# Fitting a helical minibinder to a DUF2958 protein

How does a helix hold on to a surface made mostly of loops, where oily side chains lie among charged ones? Covering a hydrophobic group releases water and is usually favorable, while covering a charge is costly unless it finds a partner. This site on a bacterial DUF2958 domain-containing protein poses both problems to a 94-residue minibinder.

Target sequence: MKLLTEDLKKSLPSLDEMRDDPDPMVHAKFFTPDAHWTWYIVAFDGKDIFHGFVDGDFPEAGDFALSELESIRGPLGLKVERDKYFVPKPLSKIRSEVYRNRGWKR

Starting binder sequence: GLLEKFKEILEIVKNAELETDKQREEFHNRVTGILKENEGDIKKDKSIPMQQLLMAAKILAEAGASPDKRSAFIILKDKMEEVLKEYKKYLASQ

Predicted structure:
């Protein structure tokens, strides 16, 4: 139910701390149960802005707001959820998995 | 009626074994098959609970066909059960 737990908040680097990391860790996965959007969380600004990798209409890196995610409702009225089974892994692994699932050449 | 058909789908969802590609394909075919067989009657029912039941069943069929949608499948199963209760209430109010 809660997207940003205290434990996740403590584990996330700031955007500045992550800037020089060539392959940062993905710490969390948020997803729409009743749609096709997934957010892979790399960093947090301490207030509202995540940095990460978004697999929506097309996969892309970017910044997005926690407050925006909390406001999203899918077509069945379902909220964005945090994937409790997600095991943190490098962003390079996440990108490869997303592209492979979409059939995109590596 | 349609209530019994969607109860049948929910039982398929609750009892699904989705460990192999074949099991996932069989699940998808069973659910979409019931939807196809009842497509005409479903279209005649314009109620909000029927629209939600149809949408939930379609999304569940796709989630169950995908090995990486397990977390979504669990949430969708609970949602479909909720909407089925709403449809039952709707029918009782007619």
């Amino acid at each position: 139910m809660k997207l940003l737990t205290e434990d996740l908040k403590k584990s996330l680097p700031s955007l500045d701390e992550m800037r020089d990391d060539p392959d940062p860790m993905v710490h969390a996965k948020f997803f729409t149960p009743d749609a096709h959007w997934t957010w892979y969380i790399v960093a947090f600004d301490g207030k509202d802005i995540f940095h990460g990798f978004v697999d929506g209409d097309f996969p892309e890196a970017g910044d997005f707001a926690l407050s925006e995610l909390e406001s999203i409702r899918g077509p069945l009225g379902l909220k964005v959820e945090r994937d409790k089974y997600f095991v943190p892994k490098p962003l390079s692994k996440i990108r490869s998995e997303v592209y492979r699932n979409r059939g995109w050449k590596r | 009626g349609l209530l019994e058909k969607f109860k049948e789908i929910l039982e398929i969802v609750k009892n699904a074994e989705l460990e192999t590609d074949k099991q996932r394909e069989e699940f998808h075919n069973r659910v979409t098959g019931i939807l196809k067989e009842n497509e005409g009657d479903i279209k005649k029912d314009k109620s909000i609970p029927m629209q939600q039941l149809l949408m939930a069943a379609k999304i569940l069929a796709e989630a169950g066909a995908s090995p990486d949608k397990r977390s979504a499948f669990i949430i969708l199963k609970d949602k479909m059960e909720e909407v089925l209760k709403e449809y039952k209430k709707y029918l009782a109010s007619q």

All structures and outcomes here are model predictions, and none comes from an experiment.

The binder presents helices 3 and 4 and the loop between them. Each variant is built on the template, the best design so far, and compared with it. Mutations are always in the binder, and target residues are marked as such.

## Helices 3 and 4 against the target's loops

Problem: What happens with isoleucine in place of Gln52 and threonine in place of Met55, both in helix 3?

Solution: The predicted effect is neutral, and the template stays. Position 52 only grazes target Leu76 with either side chain. Met55 lies against target Pro75 and Leu76, while the shorter threonine keeps just the leucine, suggesting that the proline contact is dispensable here.

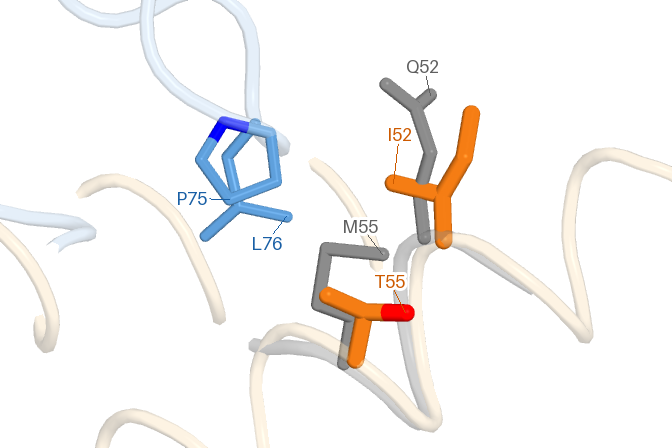
Threonine in place of Met55 and isoleucine in place of Gln52, with old side chains gray, new ones orange, and target Pro75 and Leu76 blue. Only one of the repeated predictions is pictured each time, with dashes for its possible hydrogen bonds; the description keeps to bonds found in a majority of the models.

Problem: What does glutamate in place of Ile74, in helix 4, do?

Solution: It is expected to enhance affinity, and Glu74 joins the template. Isoleucine hardly reaches target Tyr85. Glutamate rests against that ring, hydrogen-bonds to it and forms a salt bridge with target Lys84. An acid probably suits this spot because the neighboring amine and hydroxyl offer partners that a hydrocarbon cannot use.

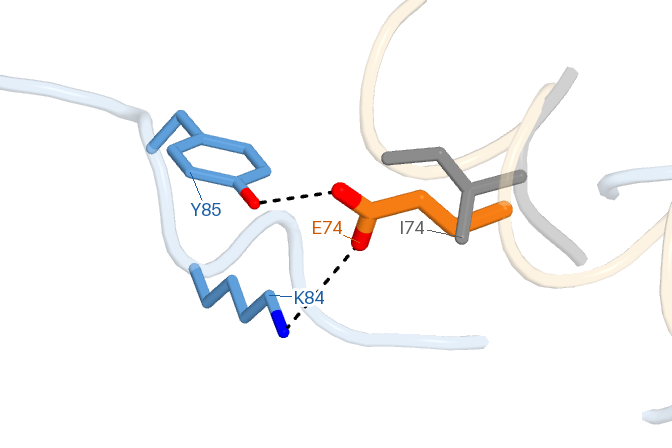
Glutamate in place of Ile74, beside target Lys84 and Tyr85.

Problem: Farther along helix 4, how does isoleucine in place of Lys79 fare?

Solution: This variant is expected to be a far weaker binder. Lysine lays its chain along target Leu76 and Leu78 and hydrogen-bonds to the backbone of the former. Isoleucine, with no side-chain donor, keeps only target Leu78, and Glu74 also loses its salt bridge and hydrogen bond. Reach and a polar tip both seem useful here.

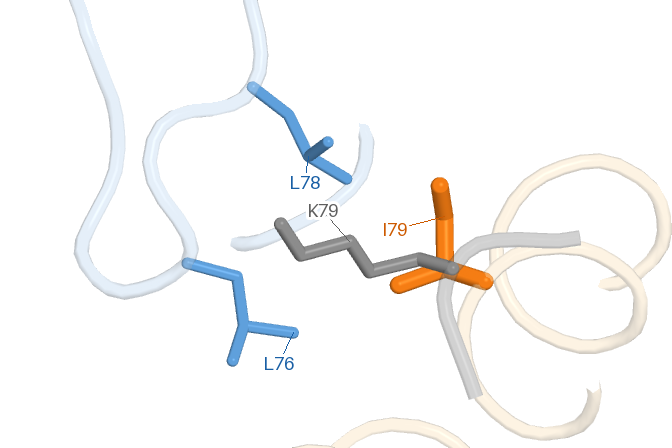
Isoleucine in place of Lys79, with target Leu76 and Leu78.

Problem: Does valine in place of Ile75, also in helix 4, make a difference?

Solution: Predicted affinity is about the same, so Ile75 stays. Isoleucine nestles among target Phe31, Pro33, Leu78 and Glu81. Valine gives up the phenylalanine but keeps the rest, apparently enough for a similarly branched, hydrophobic side chain.

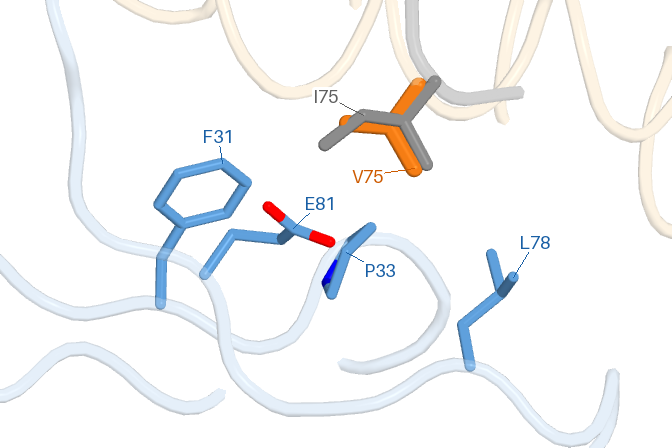
Valine in place of Ile75, among target Phe31, Pro33, Leu78 and Glu81.

Problem: What follows from serine in place of Met55 together with valine in place of Arg70, early in helix 4?

Solution: The predicted effect is negative. Serine leaves target Pro75 and only brushes target Leu76. Valine abandons the packing and hydrogen bond that arginine has with target Tyr85, and Glu74 loses its salt bridge. The earlier tolerance of threonine at 55 casts suspicion on position 70, but neither mutation is tested alone.

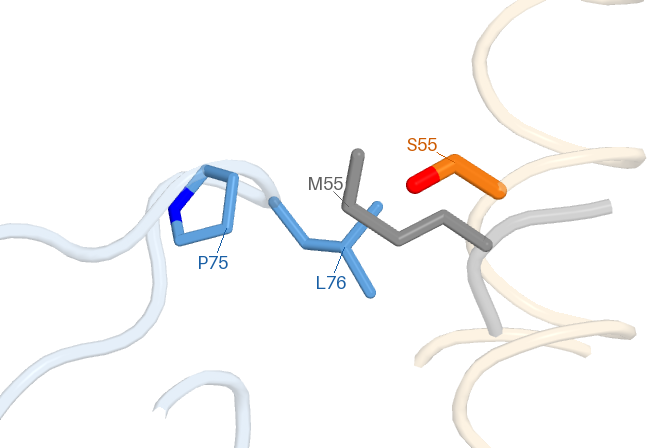
Serine in place of Met55, near target Pro75 and Leu76.

## The connecting loop and the start of helix 4

Problem: How does isoleucine in place of Gln52 combine with threonine in place of Asp68, in the loop?

Solution: Together they are expected to reduce affinity. Isoleucine loosens the contact Gln52 now makes with target Leu76. Asp68 skims target Lys29, Asp83 and Asn101, and threonine loses touch with the aspartate. Glu74 meanwhile loses its bonds to target Lys84 and Tyr85, so the cost may be indirect and cannot be assigned to either mutation.

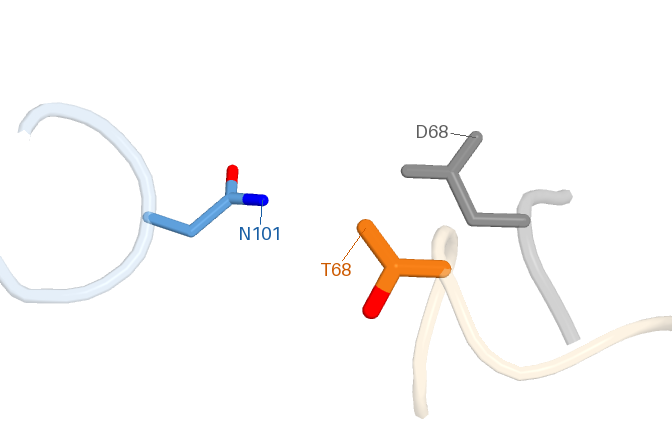
Threonine in place of Asp68, near target Asn101.

Problem: What about isoleucine in place of Ala72, in helix 4?

Solution: A weaker binder is expected. Either residue meets target Phe31, but with isoleucine, Ile75 loses target Leu78 and Glu74 loses its salt bridge, although binder Leu76 picks up target Leu78. The extra bulk probably shifts how the helix sits.

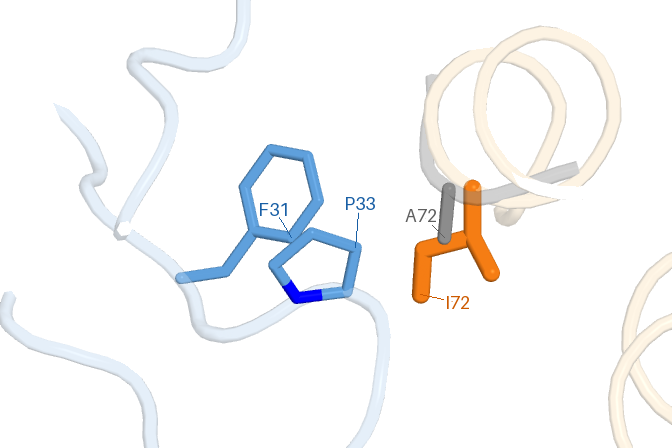
Isoleucine in place of Ala72, by target Phe31 and Pro33.

Problem: And glutamate in place of Ala72?

Solution: The predicted effect is strongly negative, and alanine stays. Contact with target Phe31 persists, and Ile75 again loses target Leu78. That alone hardly explains the size of the drop; a plausible extra cost is stripping water from a carboxylate beside a nonpolar ring.

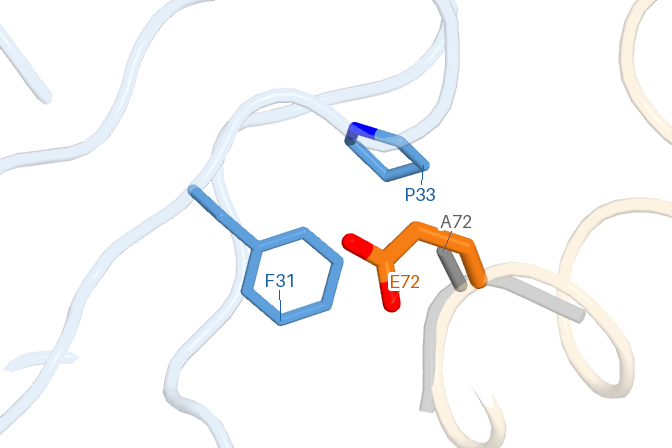
Glutamate in place of Ala72, by target Phe31 and Pro33.

Problem: One residue earlier, what does histidine in place of Ser71 do?

Solution: The variant is expected to be a stronger binder and becomes the template. Serine touches target Phe31, Asp83 and Tyr85, hydrogen-bonding to the aspartate. Histidine keeps those neighbors, adds target Lys84 and moves the hydrogen bond to that lysine's backbone. Its polar ring seems suited to a patch that offers both aromatic surface and backbone partners.

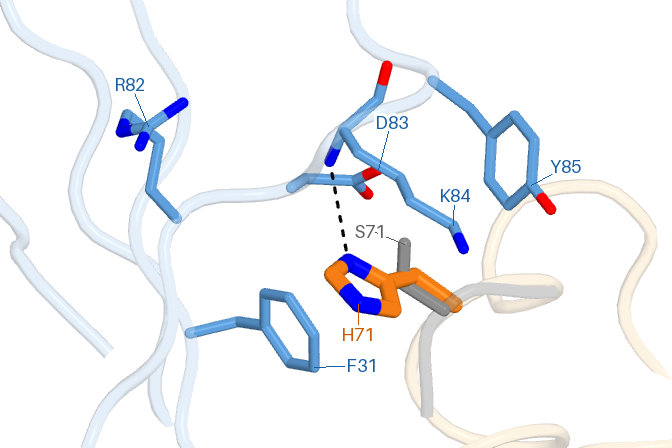
Histidine in place of Ser71, with target Phe31, Arg82, Asp83, Lys84 and Tyr85.

## Around the target's prolines and leucines

Problem: What is the effect of proline in place of Ala56, in helix 3?

Solution: It is expected to reduce affinity sharply. Proline presses against target Leu76, which alanine scarcely reaches, while Gln52 loses its contact there. This exchange explains little. More likely, proline distorts the helix, since it lacks the amide hydrogen that helical hydrogen bonding requires.

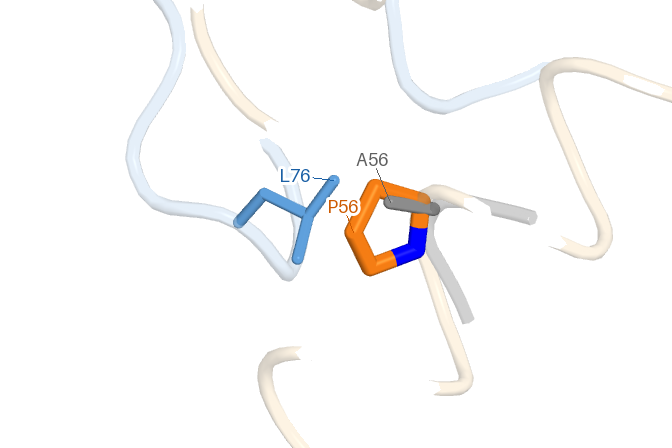
Proline in place of Ala56, next to target Leu76.

Problem: How does helix 4 respond to tyrosine in place of the binder's own Leu76?

Solution: A much weaker binder is expected. Leucine lies against target Pro33 and Asp34. With tyrosine, the binder cannot be placed reliably, so its new contacts are unknown. The long, rigid ring may simply lack room.

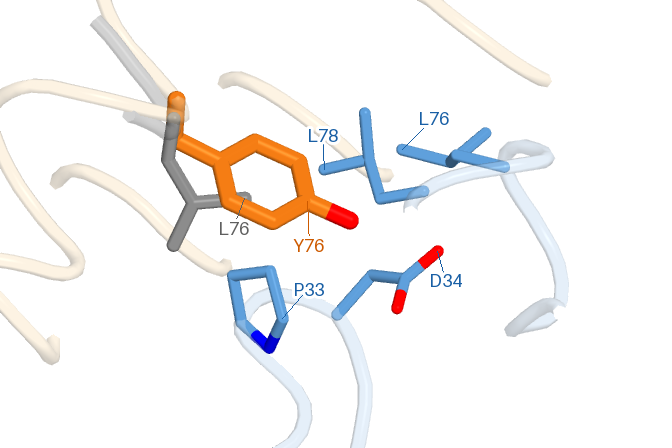
Tyrosine in place of binder Leu76, with target Pro33, Asp34, Leu76 and Leu78.

Problem: Next door, what comes of tryptophan in place of Ile75?

Solution: The predicted effect is large and negative. Isoleucine fits against target Phe31, Pro33 and Glu81 in this template, whereas the variant yields no trustworthy arrangement of the complex. Crowding by the indole is a reasonable inference.

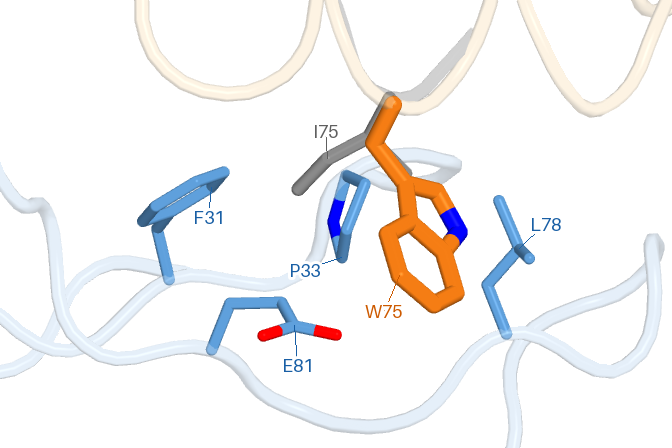
Tryptophan in place of Ile75, laid onto the template's pose among target Phe31, Pro33, Leu78 and Glu81.

Problem: With His71 now present, how does valine in place of Ile75 compare?

Solution: Affinity is again expected to hold level, and the template is unchanged. Valine trades target Phe31 for target Leu78, keeping target Pro33 and Glu81, while His71 gains a hydrogen bond to the backbone of target Arg82. The position seems to tolerate a little less bulk far better than much more.

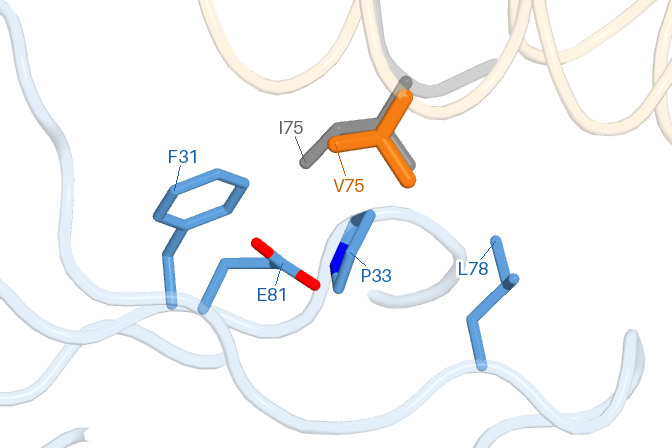
Valine in place of Ile75, with target Phe31, Pro33, Leu78 and Glu81.

Problem: In helix 3, what results from glycine in place of Met50 and leucine in place of Ile59?

Solution: The predicted effect is positive, and both mutations enter the template. Position 50 has no lasting contact with the target before or after, and position 59 meets target Asp34 either way, so the contacts do not explain the gain. Leucine generally suits helices better than isoleucine, but the credit belongs to the pair.

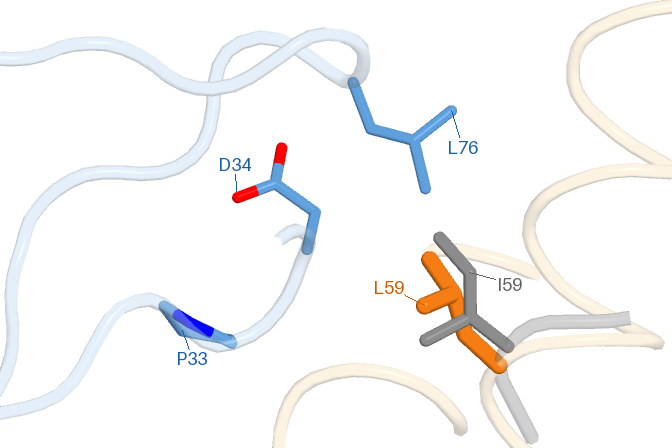
Leucine in place of Ile59, near target Pro33, Asp34 and Leu76.

Problem: What do asparagine in place of Asp68 and glutamine in place of Ile75 do together?

Solution: They are expected to reduce affinity greatly. Position 68 keeps a hydrogen bond from its own backbone to target Lys29. Glutamine retains target Pro33 and Glu81 but loses target Phe31 and Leu78. A polar amide in this largely hydrophobic patch is the likelier cause, though the lost charge at 68 may contribute.

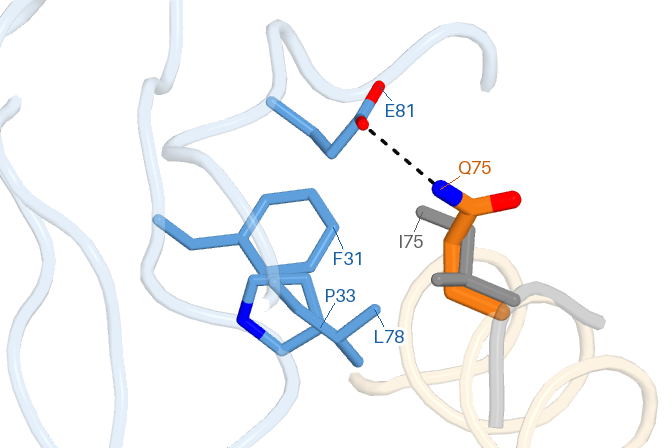
Glutamine in place of Ile75, among target Phe31, Pro33, Leu78 and Glu81.

Problem: Does lysine in place of Gln52 change the picture?

Solution: The predicted effect is neutral, and Gln52 remains. Both side chains lean on target Leu76, probably through their methylene groups, which would leave the chemistry of the tip fairly unimportant.

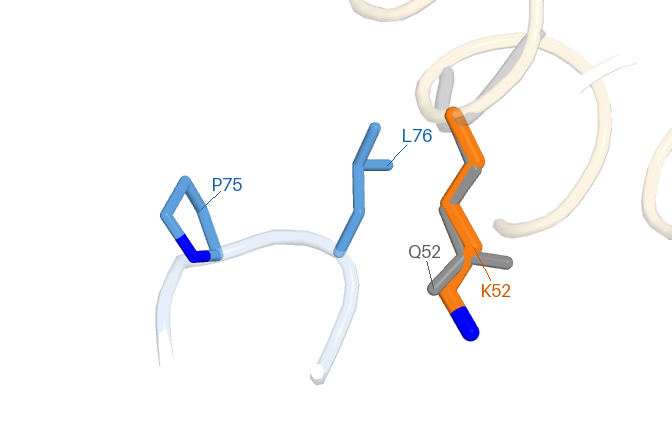
Lysine in place of Gln52, beside target Pro75 and Leu76.

## Along the length of helix 4

Problem: How does the binder fare with arginine in place of both Glu74 and Lys79?

Solution: It is expected to be a far weaker binder. Arg79 reproduces the contacts of lysine. Arg74 still touches and hydrogen-bonds to target Tyr85, but the salt bridge with target Lys84 disappears, as does the hydrogen bond from Arg70 to that tyrosine. Reversing the charge beside a target lysine is the probable cause, although the variant does not isolate it.

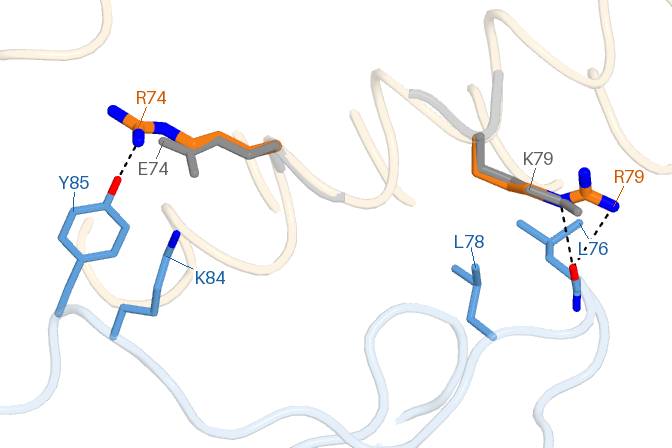
Arginine in place of Glu74 and Lys79, with target Leu76, Leu78, Lys84 and Tyr85.

Problem: What of serine in place of Ala72 with tyrosine in place of Ile75?

Solution: The pair is expected to reduce affinity severely. In the template, both positions share target Phe31, and Ile75 also meets target Pro33, Leu78 and Glu81. The variant's placement is too uncertain to read contacts from. An oversized ring at 75 would echo the tryptophan result, but serine may share the blame.

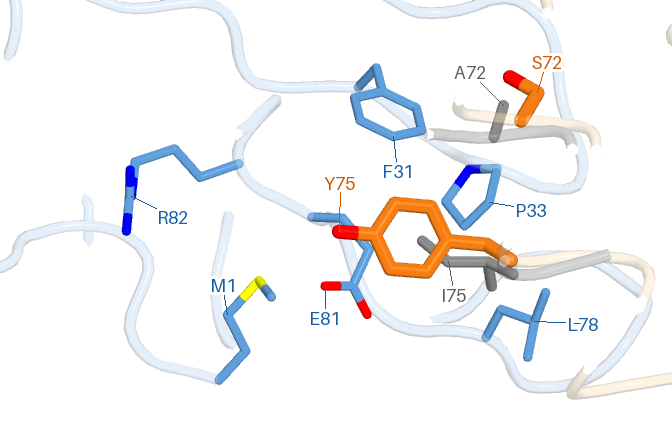
Serine in place of Ala72 and tyrosine in place of Ile75, with target residues including Phe31, Pro33, Leu78 and Glu81.

Problem: What does threonine in place of Val83, farther down helix 4, do?

Solution: Expected affinity is essentially unchanged, and the template stands. Neither side chain maintains contact with the target, and their similar shapes probably make the exchange easy to absorb.

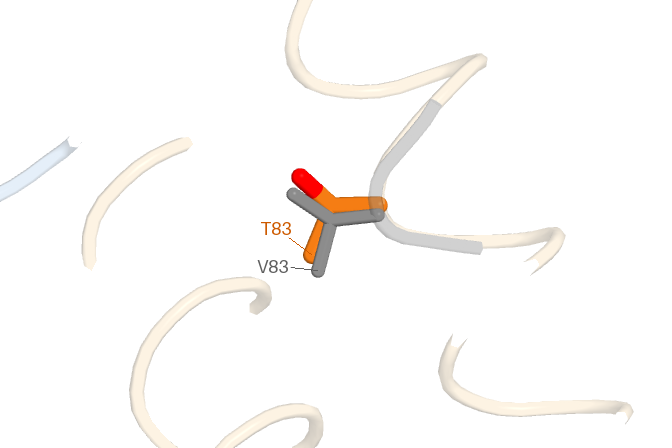
Threonine in place of Val83, with no target residue near enough to draw.

## The whole interface

The best design carries glycine in place of Met50, leucine in place of Ile59, histidine in place of Ser71 and glutamate in place of Ile74. It is expected to be a far stronger binder than the starting design, and its interface is predicted with confidence.

Final binder sequence: GLLEKFKEILEIVKNAELETDKQREEFHNRVTGILKENEGDIKKDKSIPGQQLLMAAKLLAEAGASPDKRHAFEILKDKMEEVLKEYKKYLASQ

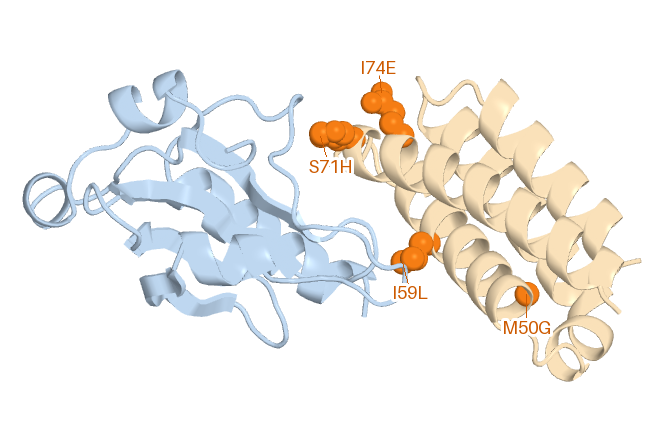
The final complex, with the target pale blue, the binder pale orange and side chains that differ from the start as orange spheres.

The predictions favor a compact hydrophobic center on helix 4: alanine at 72 against target Phe31, isoleucine or valine at 75 by target Pro33 and Leu78, and leucine at 76 against target Pro33.

Around that center, they favor polar side chains with specific partners. Histidine at 71 bonds to the backbone of target Arg82 and Lys84, glutamate at 74 pairs with target Lys84 and joins Arg70 on target Tyr85, and lysine at 79 reaches the backbone of target Leu76. Helix 3 covers that same target leucine through positions 52 and 55, which allow some variety, while Gly50 and Leu59 are favored as a pair.

The predictions disfavor bulk or negative charge at 72, large aromatic rings at 75 or 76, isoleucine at 79 and proline at 56. On the less direct evidence of paired mutations, they also argue against a polar residue at 75, a positive charge at 74 and giving up arginine at 70.